# An antibody Fv against the molybdopterin synthase sulfur carrier subunit

The target was the molybdopterin synthase sulfur carrier subunit from Gammaproteobacteria.

Target sequence: MVFELFASLEGLAGTRTCEIDAGGDICTVGDALALLAREHPKLASALERCACASGDAIVRRADPLPADRRIAVLPPVAGG

Starting Fv, numbered sequentially along each chain: VH: QVQLVQSGAEMKKPGSSVKVSCKASGGSFSDDTIDWVRQAPGQGLEWMGGIDIDLGIAKYAEKFQGRLTITADRATNTAYMELSSLRFEDTAIYYCARGLGNPDRPDDAGYWGQGTLVTVSS VL: DIVMTQSPLSLPVTPGEPASISCRSNQSRPNKYRHLLVNWYLQRPGQSPQVLIYFFSQQLPGVPDRFSGSGSGTDFTLKISRVEAEDVGVYYCMQGFHDPVTFGPGTKVDIK

The predicted pose of the binder on its target:
Amino acid sequence: MVFELFASLEGLAGTRTCEIDAGGDICTVGDALALLAREHPKLASALERCACASGDAIVRRADPLPADRRIAVLPPVAGG
Amino acid sequence: QVQLVQSGAEMKKPGSSVKVSCKASGGSFSDDTIDWVRQAPGQGLEWMGGIDIDLGIAKYAEKFQGRLTITADRATNTAYMELSSLRFEDTAIYYCARGLGNPDRPDDAGYWGQGTLVTVSS
Amino acid sequence: DIVMTQSPLSLPVTPGEPASISCRSNQSRPNKYRHLLVNWYLQRPGQSPQVLIYFFSQQLPGVPDRFSGSGSGTDFTLKISRVEAEDVGVYYCMQGFHDPVTFGPGTKVDIK
Repeated sequence: MVFELFASLEGLAGTRTCEIDAGGDICTVGDALALLAREHPKLASALERCACASGDAIVRRADPLPADRRIAVLPPVAGG
Repeated sequence: QVQLVQSGAEMKKPGSSVKVSCKASGGSFSDDTIDWVRQAPGQGLEWMGGIDIDLGIAKYAEKFQGRLTITADRATNTAYMELSSLRFEDTAIYYCARGLGNPDRPDDAGYWGQGTLVTVSS
Repeated sequence: DIVMTQSPLSLPVTPGEPASISCRSNQSRPNKYRHLLVNWYLQRPGQSPQVLIYFFSQQLPGVPDRFSGSGSGTDFTLKISRVEAEDVGVYYCMQGFHDPVTFGPGTKVDIK
């Protein structure tokens, strides 16, 4: 699966895009983020604050993986 | 319930600096982001920059780079912006705003401070 | 920088009727996998802005059901299904996806 990392996340990971082999037991967006945190420990605390998007839609941690296996990881935006 | 309370209005002369505080009450900053947005009289909203309090990383709009500093003090739950070399066009209301991110967090709600009027005049 | 525009800039409304505000960006996405996501804010007279719509169409707790967002690519719409007197103020769209964060110029909604 592929994670697109933005802004400060890109700096922490050293890349804009992380491609990680997802095993057959990765079922949800939350499972995918846990995998990303294991592969890139410097991201782990930041990921808790991030929104996730698939295409033009926000996805929740409990949602199933997107069909295209691509997740944009978005740091918090002005806000509120 | 979290509230952001900002410091009071300021009257400043051109060339001086202003420091505006933004204090969280009813909660904590510890893993939040705070952005600063200003609004000149009769104008729209302009993002100035922000800080990720957990990472300790600030970012700035290019037009403010070099004269804007954004900091936070986790012990007092307070974020600050300091704008130096003030000009007449810096007259505006300055807002702090809590970042809105992960909708799965129970406390993920956006809040804006009440605004701080900064008037730059000679 | 991504430029956000809004139409109309002034919108007189009658309570009970629908209203619609358009927002457009000068860029749809920096690459085929990065999407432009838009928030909507309301600033009531004398108040701080408040978020109405988060990331395109996500409705927030405490925001009335009459507010909805839609759109894709470069074109985004905020709809108010039945305008109420308390909906008066300036509505801003905002993109927070690409630095710097940029707002539209605002749409002033007033009662006719």

All structures and changes in binding were computed, not measured.

## CDR-H3 and the light-chain loops

With heavy-chain P103V and light-chain L37Y in place, predicted binding was stronger than for the starting design. In CDR-H3, Pro103 had packed on target Ala51 and Arg60; valine lay against Ile58 and Arg60 and hydrogen-bonded to Arg60 through its backbone. In CDR-L1, Leu37 had touched target Leu74, while tyrosine also covered Val77 and hydrogen-bonded to the Pro75 backbone. Either edit could have helped, and both were carried forward.

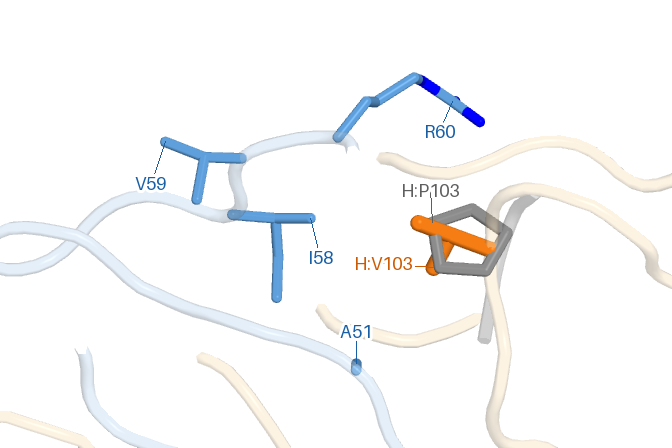
Heavy-chain P103V near target Ala51, Ile58 and Arg60, with the old side chain gray, the new one orange and target residues blue. The close-ups each come from a single predicted structure, whose polar contacts are dashed; a bond that most other predictions lack is treated as absent in the text.

Binding was modelled for light-chain L36Y and D99G, which hurt it. Leu36 had rested on target Asp56 and Ile58; tyrosine turned to Ala53, Leu74 and the Gly55 backbone. Light-chain Tyr33 lost target Ala53 and Ala72, suggesting that the rings competed for space. Position 99, in CDR-L3, made no lasting contact either way.

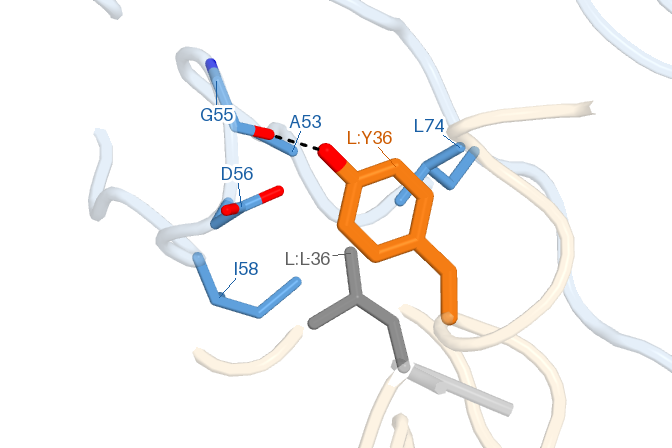
Light-chain L36Y near target Ala53, Gly55, Asp56, Ile58 and Leu74.

Carrying heavy-chain G101Y and light-chain Y37L, the next mutant was expected to bind far worse than the best design so far. Gly101 had only grazed the target, whereas tyrosine pressed on its Arg49 and Pro76. Restoring Leu37 kept target Val77 but gave up Leu74 and the Pro75 hydrogen bond. Crowding and lost contacts may both have contributed.

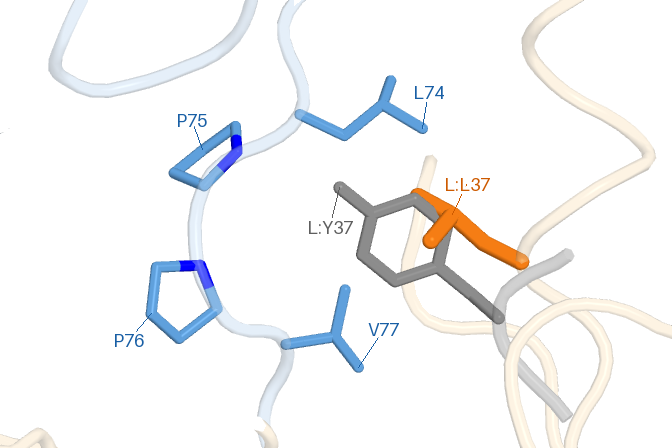
Light-chain Y37L beside target Leu74 through Val77.

Heavy-chain R105P with light-chain V101N was, by prediction, a large impairment. Arg105 had only brushed target Glu48, and Val101 target Ala78. The mutant could not be placed reliably, and such faint contacts did not explain why, although proline may have distorted CDR-H3.

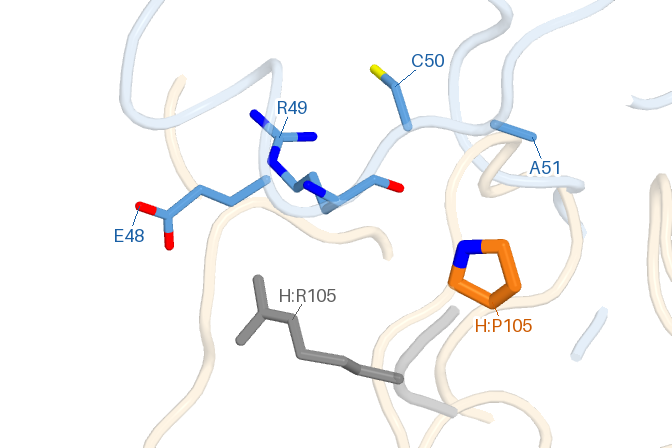
Heavy-chain R105P laid onto the earlier pose, near target Glu48 through Ala51.

Once heavy-chain L100I and N102T were made, the best design so far remained the better predicted binder. Isoleucine preserved Leu100's contacts with target Val77 and Gly80. Threonine kept Asn102's hydrogen bonds to target Arg49 and Arg61, but lost the one to the Glu48 backbone and the packing on Arg49. Asparagine's longer reach probably suited this site.

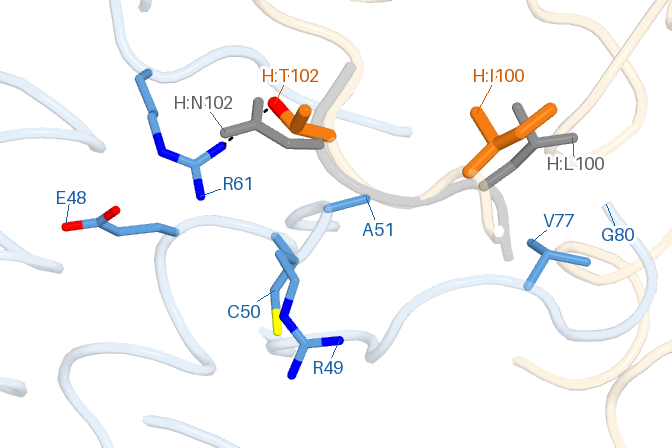
Heavy-chain N102T and L100I with target Glu48, Arg49, Arg61, Val77 and Gly80.

Light-chain Y33F and Y37E were tried; modelled binding dropped. Tyr33 had hydrogen-bonded to target Glu4 and packed on Phe6, Ala53 and Ala72. Phenylalanine retained the hydrophobic contacts but had no hydroxyl for Glu4. Glu37 touched only target Val77, losing Leu74 and Pro75, and its charge seemed ill suited to that nonpolar patch.

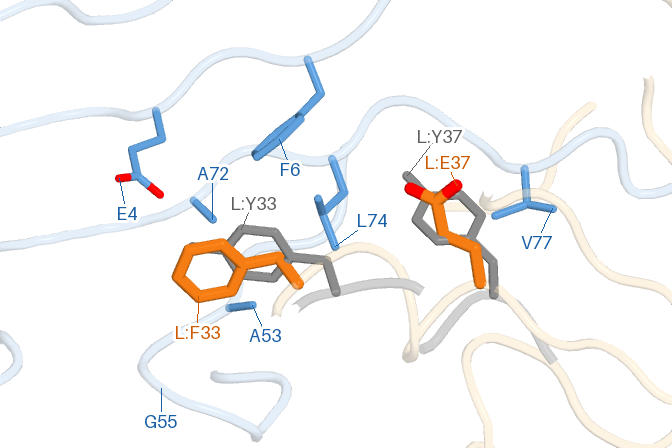
Light-chain Y33F and Y37E with target Glu4, Phe6, Ala53, Ala72, Leu74 and Val77.

With heavy-chain L100Y and light-chain V101W in place, predicted binding was weaker. Tyr100 held the backbone hydrogen bond to target Val77 but left Gly80, while Trp101 packed on target Val77 and Ala78, more than valine had managed. Light-chain Tyr41 lost its hydrogen bonds to target Gly79 and Gly80, so the added bulk may have unseated the target's C-terminal tail.

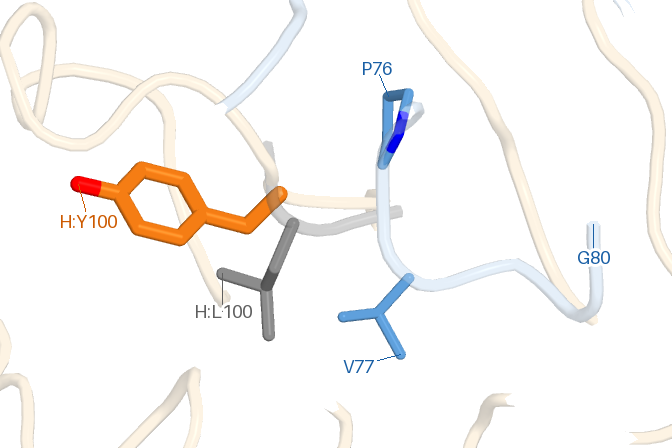
Heavy-chain L100Y near target Pro76, Val77 and Gly80.

## CDR-H2, CDR-L2 and the surrounding loops

Heavy-chain L55I and light-chain Y33R were evaluated together and hurt computed binding. In CDR-H2, Ile55 settled on target Leu12, which leucine had only skimmed. Arg33 hardly reached target Glu4 despite their opposite charges, the former ring's packing on Phe6, Ala53 and Ala72 vanished, and the binder shifted. Charge was apparently no substitute for the ring.

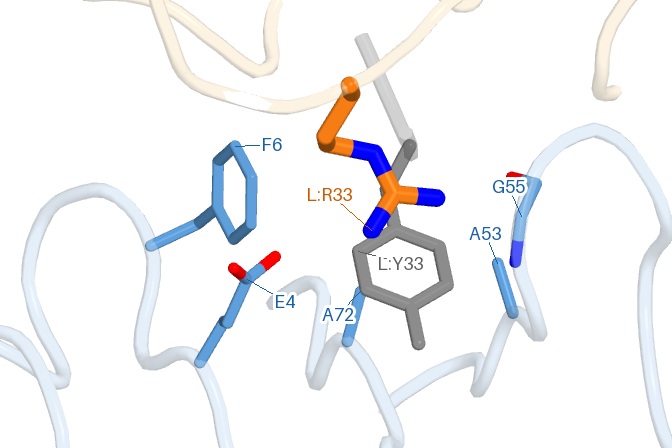
Light-chain Y33R, with the old binder laid onto the new pose, near target Glu4, Phe6, Ala53 and Ala72.

The mutant bearing heavy-chain V103D and light-chain Q58F was expected to bind far worse. Asp103 still touched target Arg60 but formed no salt bridge, and lost valine's backbone hydrogen bond and Ile58 contact. In CDR-L2, Phe58 stayed on target Ile58 but lacked glutamine's hydrogen bond to Arg60. Both edits thus loosened the hold on the same arginine.

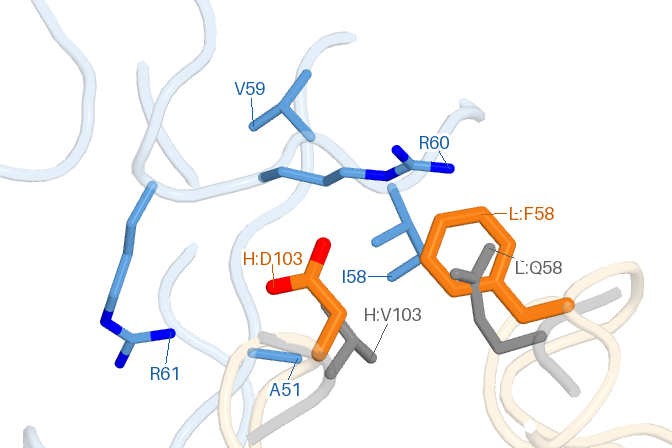
Heavy-chain V103D and light-chain Q58F near target Ala51, Ile58, Arg60 and Arg61.

Heavy-chain R105N with light-chain F55K was a large predicted impairment, and no trustworthy pose emerged. Arg105 had been marginal, but Phe55 had covered target Ala51, Ile58, Leu74 and Val77. Burying lysine there would probably be costly, although the earlier edit at heavy-chain 105 had also accompanied an uncertain pose.

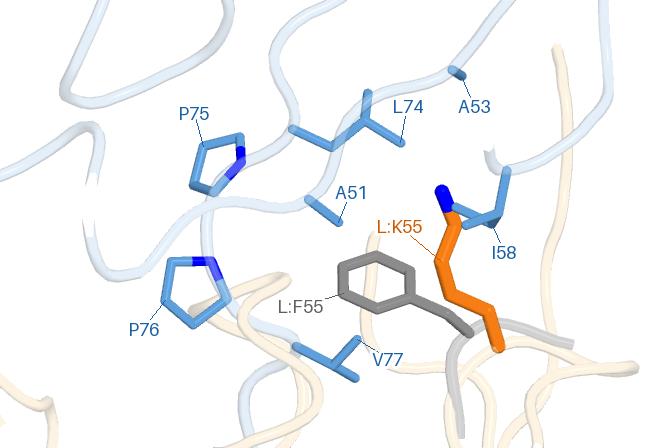
Light-chain F55K laid onto the earlier pose, near target Ala51, Ile58, Leu74 and Val77.

Once heavy-chain L55Y and V103P were made, the mutant roughly matched the best design so far in predicted binding; it was not kept. Tyr55 packed on target Leu12 more than leucine had. Pro103 returned to target Ala51 and Arg60, giving up Ile58 and the backbone hydrogen bond. Either both edits mattered little or their effects cancelled.

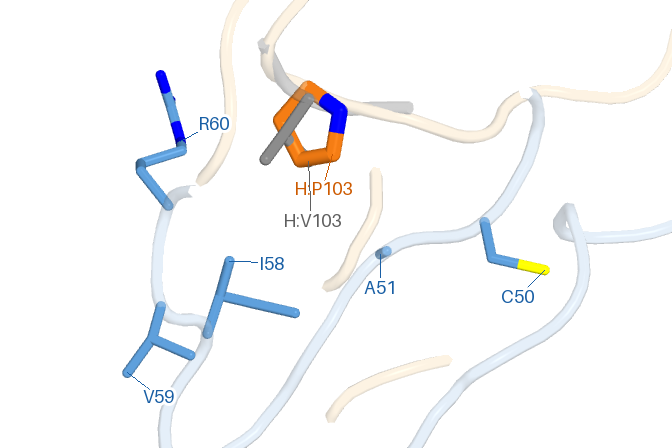
Heavy-chain V103P near target Ala51, Ile58 and Arg60.

Heavy-chain N102H and light-chain Y37W were tried; modelled binding fell steeply. Asn102 had hydrogen-bonded to target Glu48, Arg49 and Arg61, and Tyr37 had fitted against target Leu74, Pro75 and Val77. The larger side chains may not have fitted, but with the mutant's placement uncertain, new contacts could not be assigned.

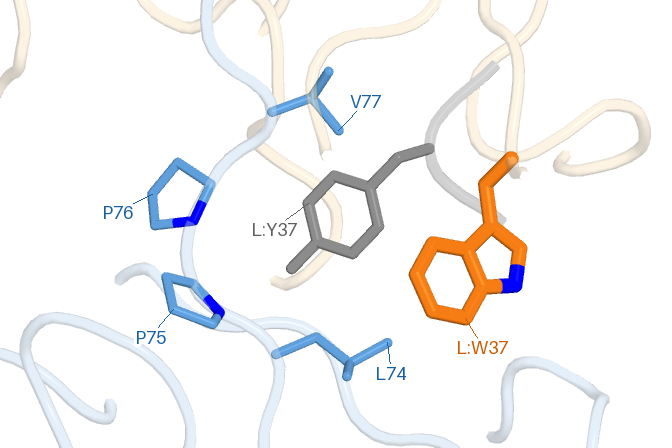
Light-chain Y37W laid onto the earlier pose, beside target Leu74 through Val77.

With heavy-chain D54L and light-chain Q58F in place, predicted binding was stronger, and both edits were carried forward. Asp54 had formed a salt bridge with target Arg49; leucine instead packed along the target helix at Ser45, Ala46 and Arg49, while heavy-chain Asp52 still paired with the arginine. Phe58 replaced glutamine's hydrogen bond to target Arg60 with packing and kept Ile58. Heavy-chain Asp104 also regained a salt bridge with Arg60. Neither edit was isolated, but Q58F's presence here suggested that V103D had driven the earlier loss.

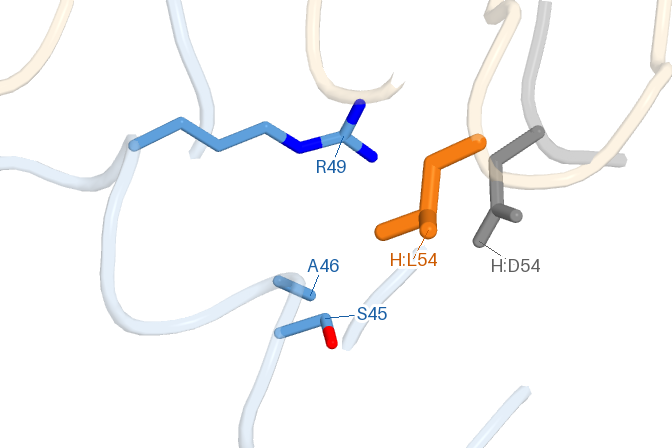
Heavy-chain D54L beside target Ser45, Ala46 and Arg49.

## CDR-H1, CDR-H3 and the light-chain loops

Binding was computed for heavy-chain D31S and light-chain D99G, which hurt it relative to the new best design. In CDR-H1, Ser31 kept aspartate's backbone hydrogen bond to target Arg49, and position 99 still made no stable contact. Some contacts with target Gly79 and Gly80 disappeared elsewhere, but those at the edited sites did not explain the decline.

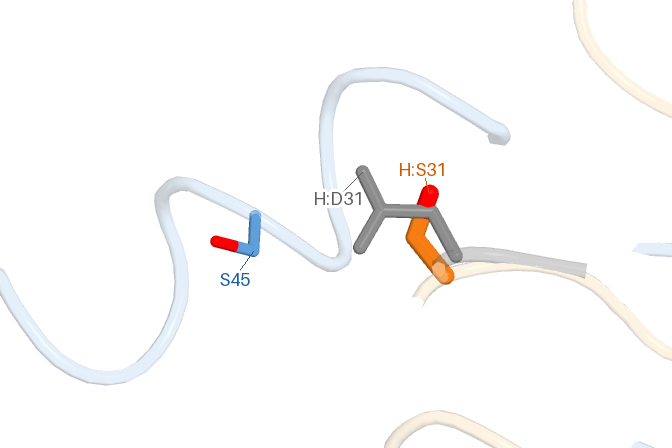
Heavy-chain D31S near target Ser45.

Carrying heavy-chain G101L and light-chain D99G, the binder was expected to bind far worse. Unlike glycine, Leu101 packed on target Pro76 and made a backbone hydrogen bond with Arg49; Gly99 only grazed target Gly80. The binder moved, however, and heavy-chain Leu100 lost its backbone bond to target Val77, suggesting too little room for leucine at 101.

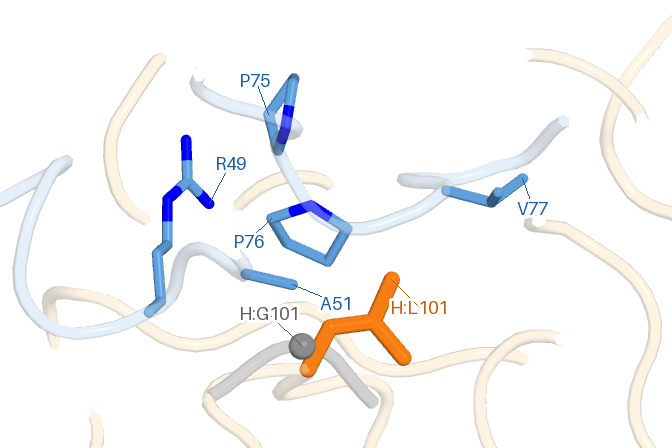
Heavy-chain G101L near target Arg49, Ala51, Pro76 and Val77.

Heavy-chain D31S with light-chain L36Y was a predicted impairment. Ser31 again preserved the backbone bond to target Arg49. Tyr36 left target Ile58 for Ala53, Gly55, Asp56 and Leu74, while light-chain Tyr33 lost Ala53 and Leu74. Once more, the new ring appeared to take surface from a neighbor.

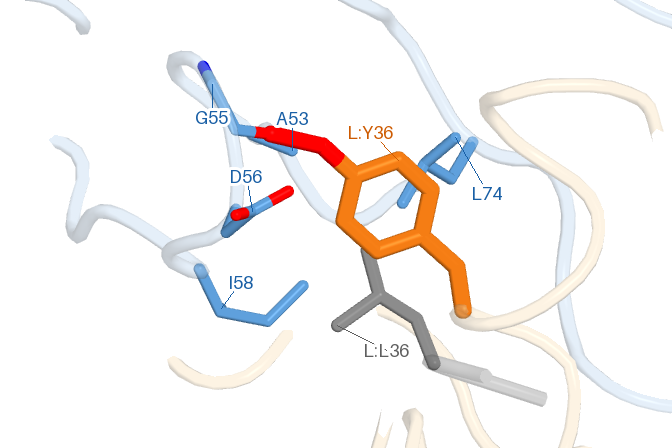
Light-chain L36Y with target Ala53, Gly55, Asp56, Ile58 and Leu74.

Once heavy-chain G101L and light-chain L36Y were combined, the best design so far remained the better predicted binder. Leu101 again met target Arg49 and Pro76, and Tyr36 traded target Ile58 for Phe6, Ala53, Gly55, Ala72 and Leu74. The pose shifted and heavy-chain Leu100 lost target Val77 and Gly80, consistent with crowding at 101.

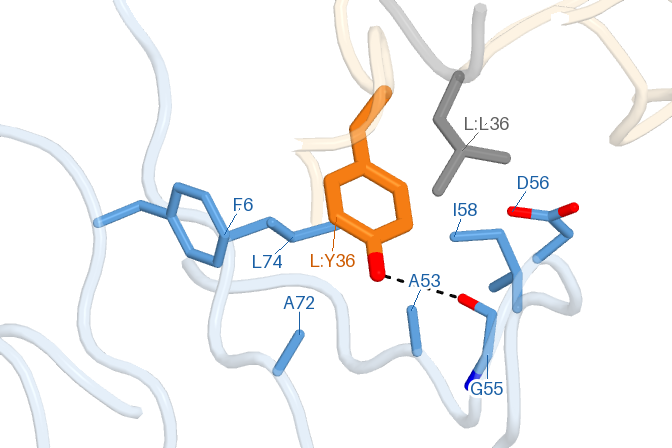
Light-chain L36Y near target Phe6, Ala53, Gly55, Ile58, Ala72 and Leu74.

## What the target wants from a binder

The best design overall carried heavy-chain D54L and P103V with light-chain L37Y and Q58F. Its predicted binding was far better than the starting design's, with moderate confidence in the modelled interface.

Final sequence: VH: QVQLVQSGAEMKKPGSSVKVSCKASGGSFSDDTIDWVRQAPGQGLEWMGGIDILLGIAKYAEKFQGRLTITADRATNTAYMELSSLRFEDTAIYYCARGLGNVDRPDDAGYWGQGTLVTVSS VL: DIVMTQSPLSLPVTPGEPASISCRSNQSRPNKYRHLYVNWYLQRPGQSPQVLIYFFSFQLPGVPDRFSGSGSGTDFTLKISRVEAEDVGVYYCMQGFHDPVTFGPGTKVDIK

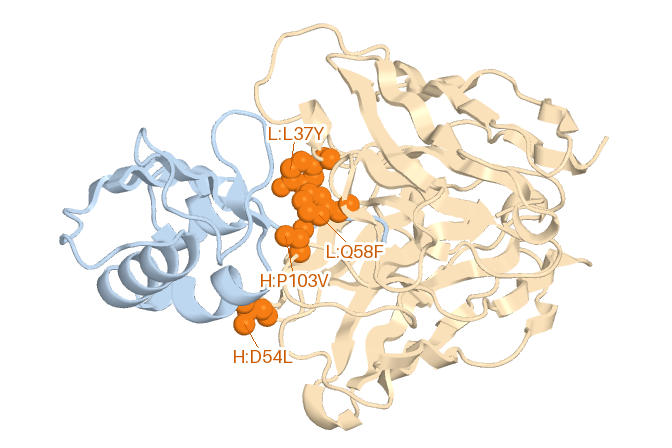
The final complex, with the target pale blue, the binder pale orange and side chains that differ from the start as orange spheres.

Because edits came in pairs, single-position preferences remain inferences. On the light chain, the predictions favored aromatic cover for the target's hydrophobic face: Tyr33 over Phe6, Ala53 and Ala72, Tyr37 over Leu74 and Val77, Phe55 over Ala51 and Ile58, and Phe58 over Ile58 and Arg60. The two tyrosines also hydrogen-bonded to target Glu4 and Pro75, respectively.

On the heavy chain, they favored leucine at 54 against the target helix, asparagine at 102 for hydrogen bonding, and a small nonpolar residue at 103. Asp52 and Asp104 supplied the charges for target Arg49, Arg60 and Arg61. Heavy-chain Leu100 and light-chain Asn39 and Tyr41 held the target's tail through its backbone.

The predictions argued against charges at light-chain 33, 37 and 55 or heavy-chain 103, and against tyrosine in place of light-chain Leu36. They also disfavored replacing heavy-chain Gly101 with a bulky residue or crowding the target's tail, where new contacts tended to come at the expense of existing ones.